The surface that this binder covers on its target, a HigB family toxin from a type II toxin-antitoxin system of Rhodospirillales, is a stretch of beta strands and the loops beside them. Small hydrophobic side chains lie there among amides and several basic residues. All structures here are computed, and every statement about binding is a prediction from a modelled interface rather than a measurement.

The target sequence is: MKVVGLEILTTLIAREKRERPQQARALDRRIAAWIQEVQQARWTKPTEIKAVYGTADVVGNNRIVFDLCGNRYRLIVQFNYVAQVARIRFAGTHAEYDAVDATTV

The starting design, a 67-residue minibinder, is: QSVKELLERFNYEEFSEVFKKFIKAYFKRGKSPKEAAKDFLEFYLSGENVEITEKDVSELEKLLRSI

This is the structural model for those sequences.
Amino acid sequence: MKVVGLEILTTLIAREKRERPQQARALDRRIAAWIQEVQQARWTKPTEIKAVYGTADVVGNNRIVFDLCGNRYRLIVQFNYVAQVARIRFAGTHAEYDAVDATTV
Amino acid sequence: QSVKELLERFNYEEFSEVFKKFIKAYFKRGKSPKEAAKDFLEFYLSGENVEITEKDVSELEKLLRSI
Repeated sequence: MKVVGLEILTTLIAREKRERPQQARALDRRIAAWIQEVQQARWTKPTEIKAVYGTADVVGNNRIVFDLCGNRYRLIVQFNYVAQVARIRFAGTHAEYDAVDATTV
Repeated sequence: QSVKELLERFNYEEFSEVFKKFIKAYFKRGKSPKEAAKDFLEFYLSGENVEITEKDVSELEKLLRSI
């Protein structure tokens, strides 16, 4: 799928490298793997995504919440399966995620 | 905030590339460019408190054809 909004991921990684360098190393590797997986994928529905990412949550407005590095980080990604586009809406810590509405961010 | 003002905040090159993907994919499914443009706007403006009108769809089509 085409992944858009990559600047949200690079901004989070850069901040975490300054603030939490050990956690940032694991986050950087996990995000790189996530991007590669999504770019190669041709998912047509949310159940196909949950088959690969068992802890992901399907939420409203065609969005899926991914858990990265255990429970430390969250991604909110909006999908259009017809156009094969994955748009990153949010990336942050679990605490930062608790402060947003996943369906409207 | 108007639809036009909201759209002006996006990266133009990426925005145009994604719009072309919507047009092509919807055409393969027997859907019109207008249907694709509407769904594209709904995709990009998801979560905004804004109503998307047929005029907004037509203006998007016109904007992207001029480039």

The binder's second helix runs across the target's Lys2, Val4 and Val85 and reaches the turn from Asn80 to Ala83. From its third helix, Phe43 lies against the target's Gln78, Phe79, Asn80, Val85 and Arg87, while Tyr44 rests on Arg87. In the following loop, the binder's Ser46 hydrogen-bonds to the target's Arg63. Edits always refer to the binder, and each design is compared with the working design, the best found up to that point.

Y26L+R29E+S46R is predicted to weaken binding greatly. The binder's Tyr26 and Arg29 originally rest on the target's Val82, and Ser46 bonds to Arg63. An arginine at 46 would bring positive charge next to that target arginine, but the variant has no reliable pose in which to check this.

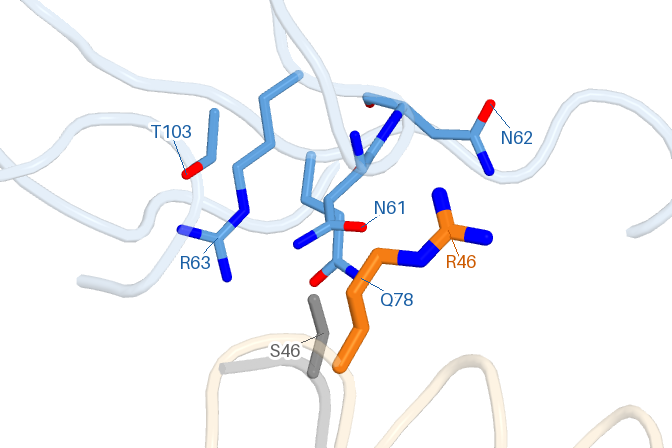
S46R is overlaid on the earlier pose near the target's Asn61, Arg63 and Gln78, with the old side chain gray, the new one orange and target residues blue. Only one of the repeated predictions is pictured each time, with dashes for its possible hydrogen bonds; the text goes by what most predictions agree on, which may be fewer bonds.

With R29N+K31L+S46D, predicted binding is reduced. Asp46 forms a salt bridge with the target's Arg63 and hydrogen bonds to Asn61, Gln78 and, through its backbone, Arg89. Asn29 only grazes Val82, and position 31 stays clear of the target. The new polar contacts look attractive, but they may not repay the cost of stripping water from a carboxylate.

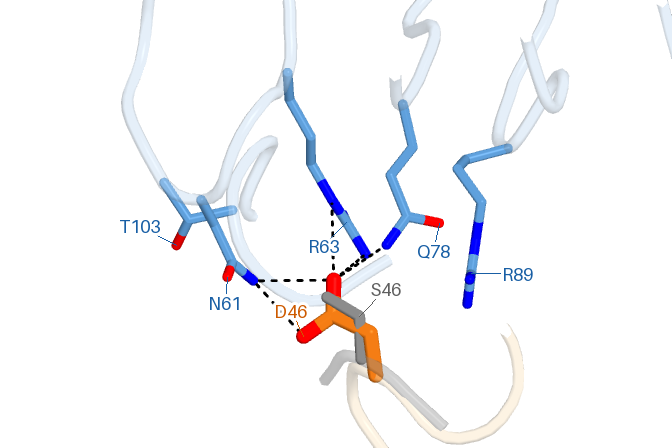
S46D is shown with the target's Asn61, Arg63, Gln78 and Arg89.

K21R+Y26T+F43H is expected to be a much weaker binder, and it finds no dependable placement. The edits alter the binder's contacts with the target's Lys2 and Val85 at position 21, Val82 at 26, and the broad patch beneath Phe43. Histidine is smaller and more polar than phenylalanine and plausibly covers that patch poorly.

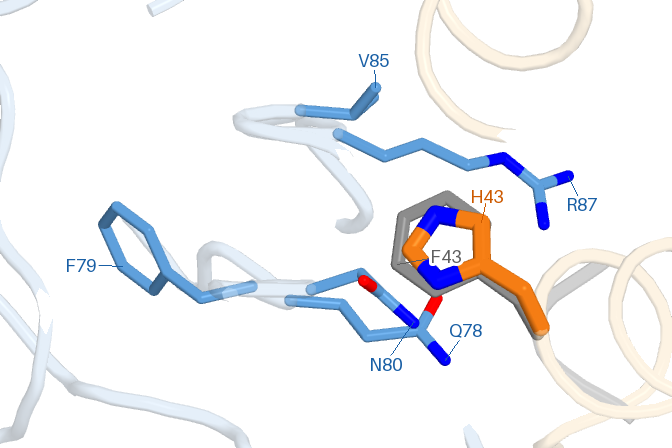
F43H is laid onto the earlier pose beside the target's Gln78, Phe79, Asn80, Val85 and Arg87.

For Y26L+R29Y+G47V, the predicted effect is strongly negative. Both Tyr26 and Arg29, which meet the target's Val82, are replaced, and a branched side chain enters a loop where Gly47 only brushes the target's Arg63 and Thr104. Lost packing or a stiffer loop could be responsible; the modelled complex is too uncertain to say.

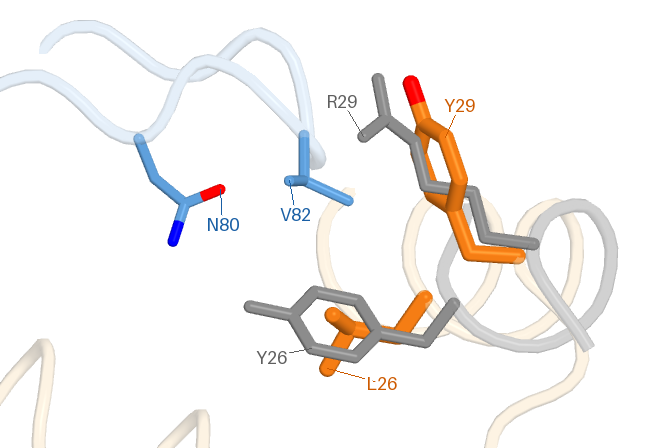
R29Y and Y26L are superimposed on the earlier pose near the target's Asn80 and Val82.

Predicted affinity is far lower for Y26T+F43Y+Y44F, which also lacks a credible pose. The edits at 43 and 44 merely add and remove a hydroxyl, although the added one may be awkward where Phe43 sits against the target's strands. Threonine at 26 also gives up the ring that reaches the target's Val82.

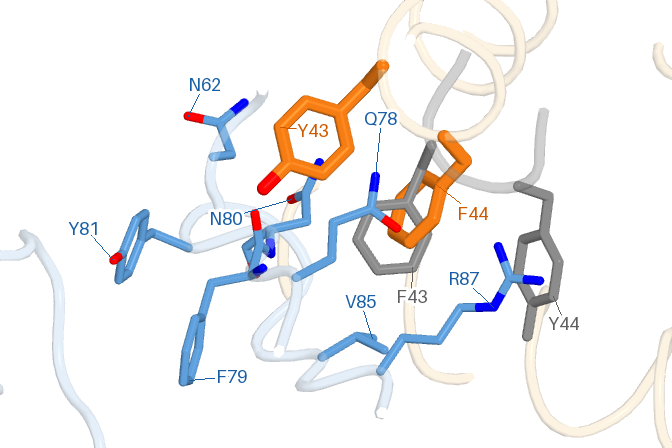
F43Y and Y44F are placed on the earlier pose with the target's Gln78, Phe79, Asn80, Val85 and Arg87.

S16R+A25N+D39A is predicted to strengthen binding and becomes the working design. Where Ala25 touched the target's Val82, Asn25 lies against Ala83 and hydrogen-bonds to its backbone, a natural use for an amide beside an exposed turn. The binder's Phe22 gains contact with Val85, and Tyr26 bonds to Asn80. Positions 16 and 39 make no lasting target contact, yet an indirect contribution from them cannot be excluded.

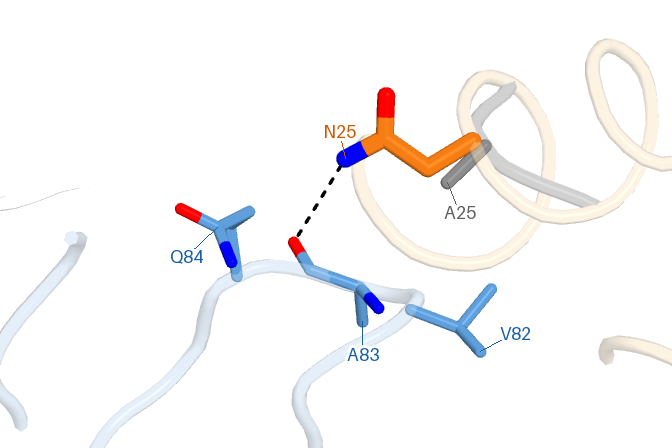
A25N is shown beside the target's Val82, Ala83 and Gln84.

E14M+E42S+Y44T is expected to bind far more weakly. In the working design, Glu14 rests on the target's Val4, Glu42 skims Gln78, and Tyr44 both lies against Arg87 and bonds to it through the backbone. Threonine favors helices poorly and might disturb that backbone contact, but no trustworthy pose is available to confirm it.

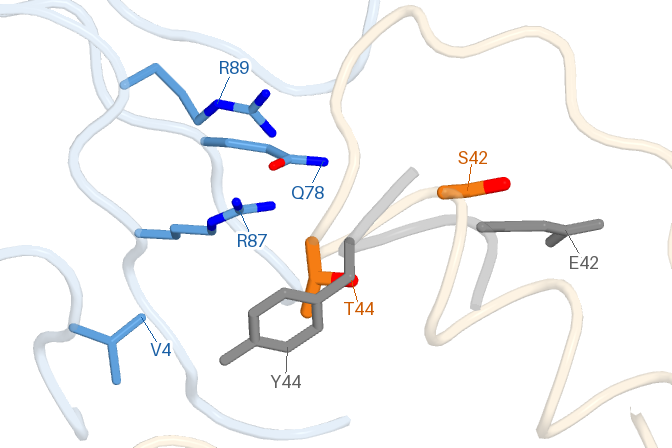
Y44T and E42S are overlaid on the earlier pose near the target's Val4, Gln78, Arg87 and Arg89.

Under K21R+F43V+S46N, predicted binding is sharply reduced and the binder's position becomes uncertain. Valine is probably too short to span the target surface that Phe43 covers from Gln78 to Arg87. The simultaneous changes facing the target's Lys2 and Arg63 may add to the loss.

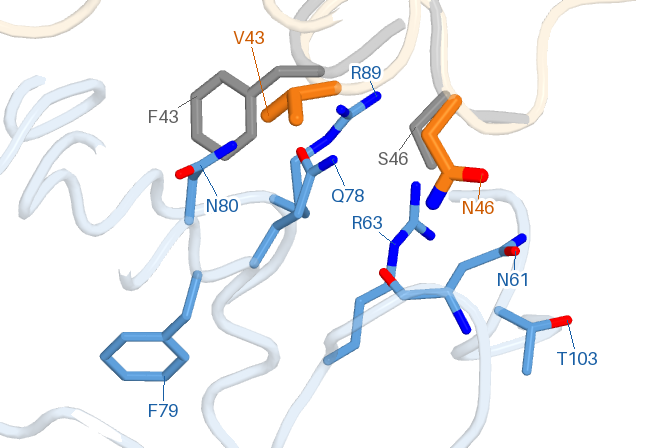
F43V and S46N are laid onto the earlier pose with the target's Arg63, Gln78, Phe79 and Asn80.

The predicted effect of E14R+F22Y+N25D is also heavily negative, with no well-defined complex. Arg14 reverses the charge beside the target's Val4, and Tyr22 adds a hydroxyl where Phe22 nestles against Asn80, Ala83 and Val85. Aspartate, unlike asparagine, cannot donate a side-chain hydrogen bond, which may cost position 25 its link to the backbone of Ala83.

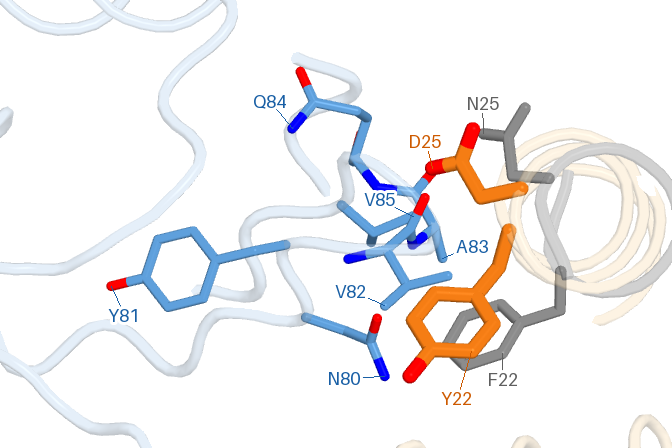
F22Y and N25D are superimposed on the earlier pose near the target's Asn80, Val82, Ala83 and Val85.

E14Y+E17N+K21F leaves predicted binding essentially unchanged and is not carried forward. Tyr14 loses the contact with the target's Val4, and Asn17 gives up the salt bridge to Lys2. Phe21 retains Lys2 and Val85 and adds Gln84, while the binder's Val18 shifts from Val85 to Val4. Either the lost contacts matter little or the new packing offsets them.

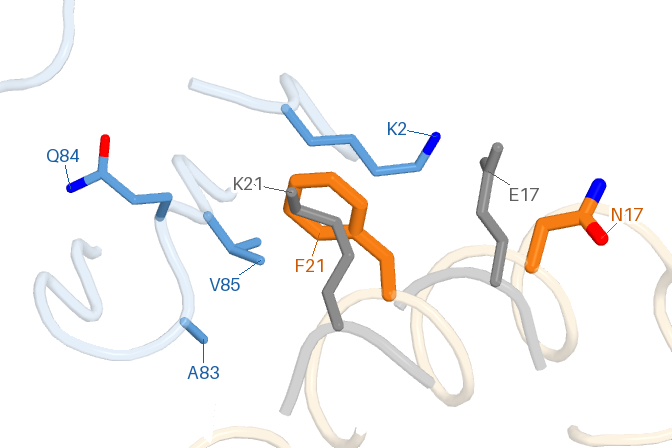
K21F and E17N are shown with the target's Lys2, Gln84 and Val85.

F10L+Y26T+R29A is predicted to weaken binding severely. Leu10 loses the contact that Phe10 makes with the target's Arg87, and Thr26 and Ala29 scarcely reach Val82. Tyr26's hydrogen bond to Asn80 disappears as well. The shorter side chains leave the target's turn less covered, a plausible cause of the decline.

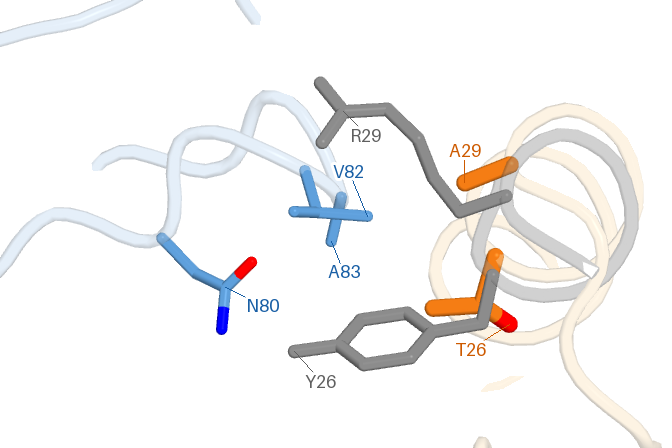
Y26T and R29A are shown beside the target's Asn80, Val82 and Ala83.

For E17R+R29K+Y44R, predicted affinity is much lower, and no convincing pose emerges. Arg17 replaces the salt-bridge partner of the target's Lys2 with a like charge, and Arg44 puts another where tyrosine lay against Arg87. Repulsion seems a likelier explanation than the conservative exchange at 29, beside Val82.

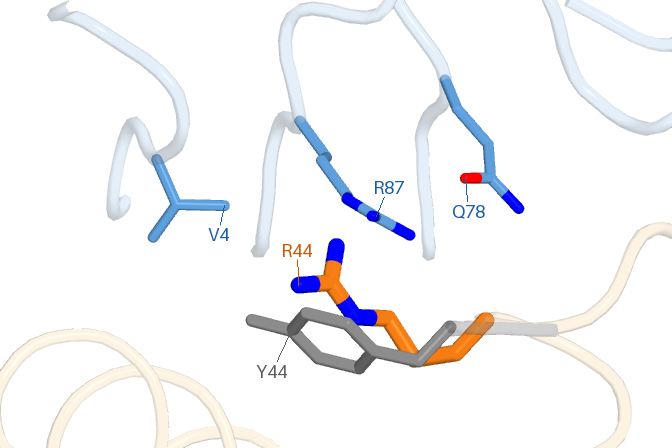
Y44R is placed on the earlier pose near the target's Val4, Gln78 and Arg87.

V18E+Y26V+S46Y is expected to be a far weaker binder, again without a settled placement. Glu18 brings charge to a hydrophobic contact with the target's Val85, Val26 cannot reproduce the bond to Asn80, and Tyr46 puts a bulky ring where serine meets Arg63. Any of these could be damaging.

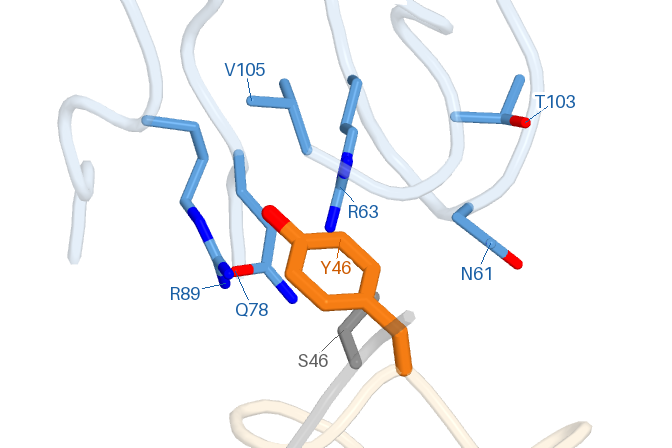
S46Y is overlaid on the earlier pose with the target's Asn61, Arg63, Gln78 and Arg89.

With E17A+N25S+Y44I, predicted binding is about the same, so the working design stands. Ala17 drops the salt bridge to the target's Lys2, and Ile44 keeps the backbone bond to Arg87 without the ring's packing. Ser25 touches Val82 and loses the bond to Ala83's backbone, which the binder's Lys21 now supplies. Neither the salt bridge nor the ring at 44 appears indispensable.

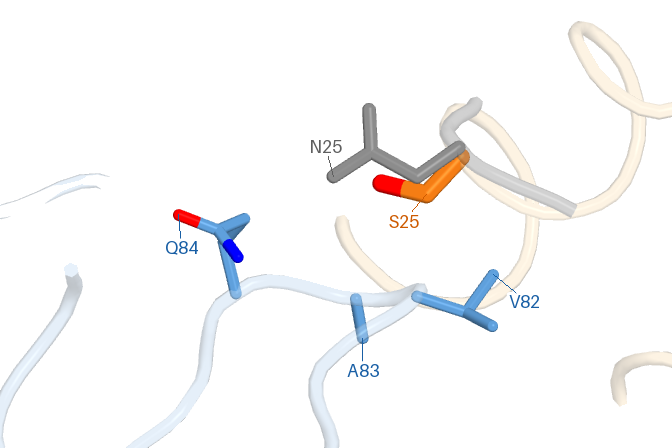
N25S is shown with the target's Val82, Ala83 and Gln84.

K21W+F43W+S46L has a negative predicted effect. Trp43 preserves the contacts of phenylalanine and adds a hydrogen bond to the backbone of the target's Phe79. Trp21 bonds to the backbone of Ala83 and Gln84 but leaves Val85, as does the binder's Phe22. Leu46 trades the hydrogen bonds to Arg63 for contact with Asn61 and Asn62. The losses at Arg63 and Val85 may outweigh what the larger rings gain.

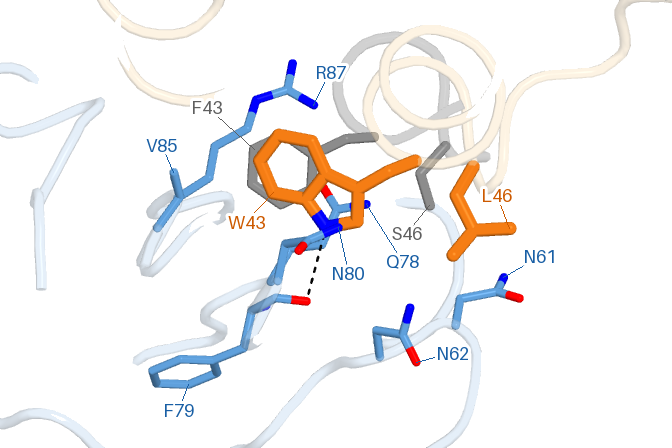
F43W and S46L are shown with the target's Asn61, Asn62, Gln78, Phe79 and Arg87.

Predicted binding is improved by K21T+F40H+I52V, which becomes the working design. Thr21 still meets the target's Lys2 and Val85, but without placing a positive charge near that lysine. The binder's Val18 gains Val4 and Glu14 bonds to the backbone of Gly5, despite lying near the like-charged Glu7. The Glu17 salt bridge and Phe10's contact with Arg87 are lost. His40 and Val52 do not engage the target, though they could alter how the helices sit, so threonine cannot take sole credit.

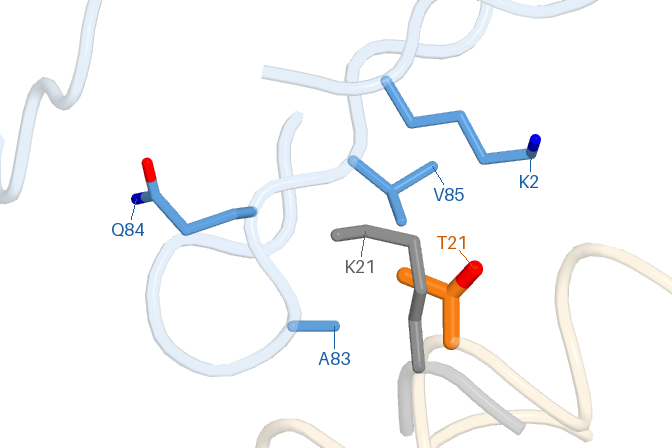
K21T is shown beside the target's Lys2, Ala83, Gln84 and Val85.

F27L+R29N+S58D makes little difference to predicted affinity and is not retained. Asn29 rests on the target's Val82 as arginine did, and positions 27 and 58 remain out of contact. This tolerance suggests that the earlier decline with R29N+K31L+S46D owes more to its other edits, although the background differs.

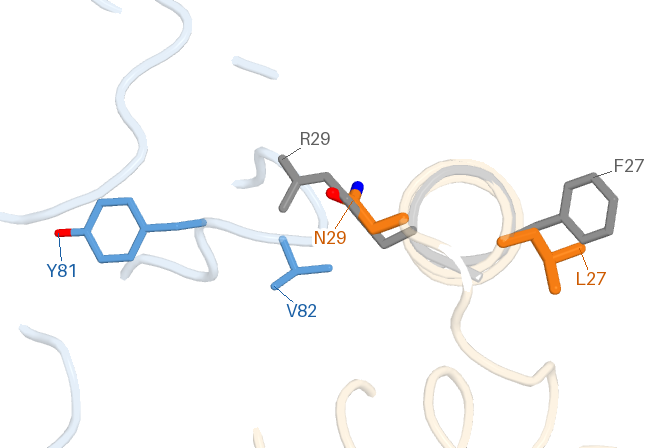
R29N and F27L are shown near the target's Tyr81 and Val82.

The best design overall carries S16R+K21T+A25N+D39A+F40H+I52V. It has a confidently modelled interface and is expected to be a stronger binder than the starting design.

Its sequence is: QSVKELLERFNYEEFREVFKTFIKNYFKRGKSPKEAAKAHLEFYLSGENVEVTEKDVSELEKLLRSI

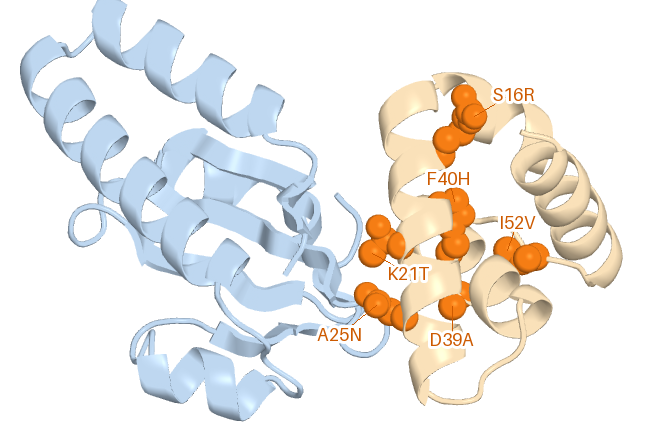
The whole final complex is shown with the target pale blue, the binder pale orange and the side chains that differ from the start as orange spheres.

The predictions favor a binder that covers the target's strands and adjoining turn with well-fitted aromatic rings. These are Phe43 over the patch from Gln78 to Arg87, Phe22 against Asn80, Ala83 and Val85, and Tyr26 over Val82 with a hydrogen bond to Asn80. At position 46 they favor a small, neutral hydrogen-bonding serine facing the target's Arg63. Every design that replaces one of these residues has lower predicted affinity, although each carries other edits too.

Around this core, the favored arrangement has hydrophobic Val18 against the target's Val4 and Val85, compact and uncharged Thr21 beside Lys2, and Asn25 bonding to the backbone of Ala83. Position 44 keeps its backbone bond to Arg87 with either tyrosine or isoleucine. Position 29 accepts asparagine, and the salt bridge from position 17 seems optional. The predictions argue against shrinking the rings at 26 and 43, putting charge on the hydrophobic contact at 18, or adding arginine opposite the target's Lys2, Arg63 and Arg87. They also give no reason to assume that extra hydrogen bonds alone make a better design.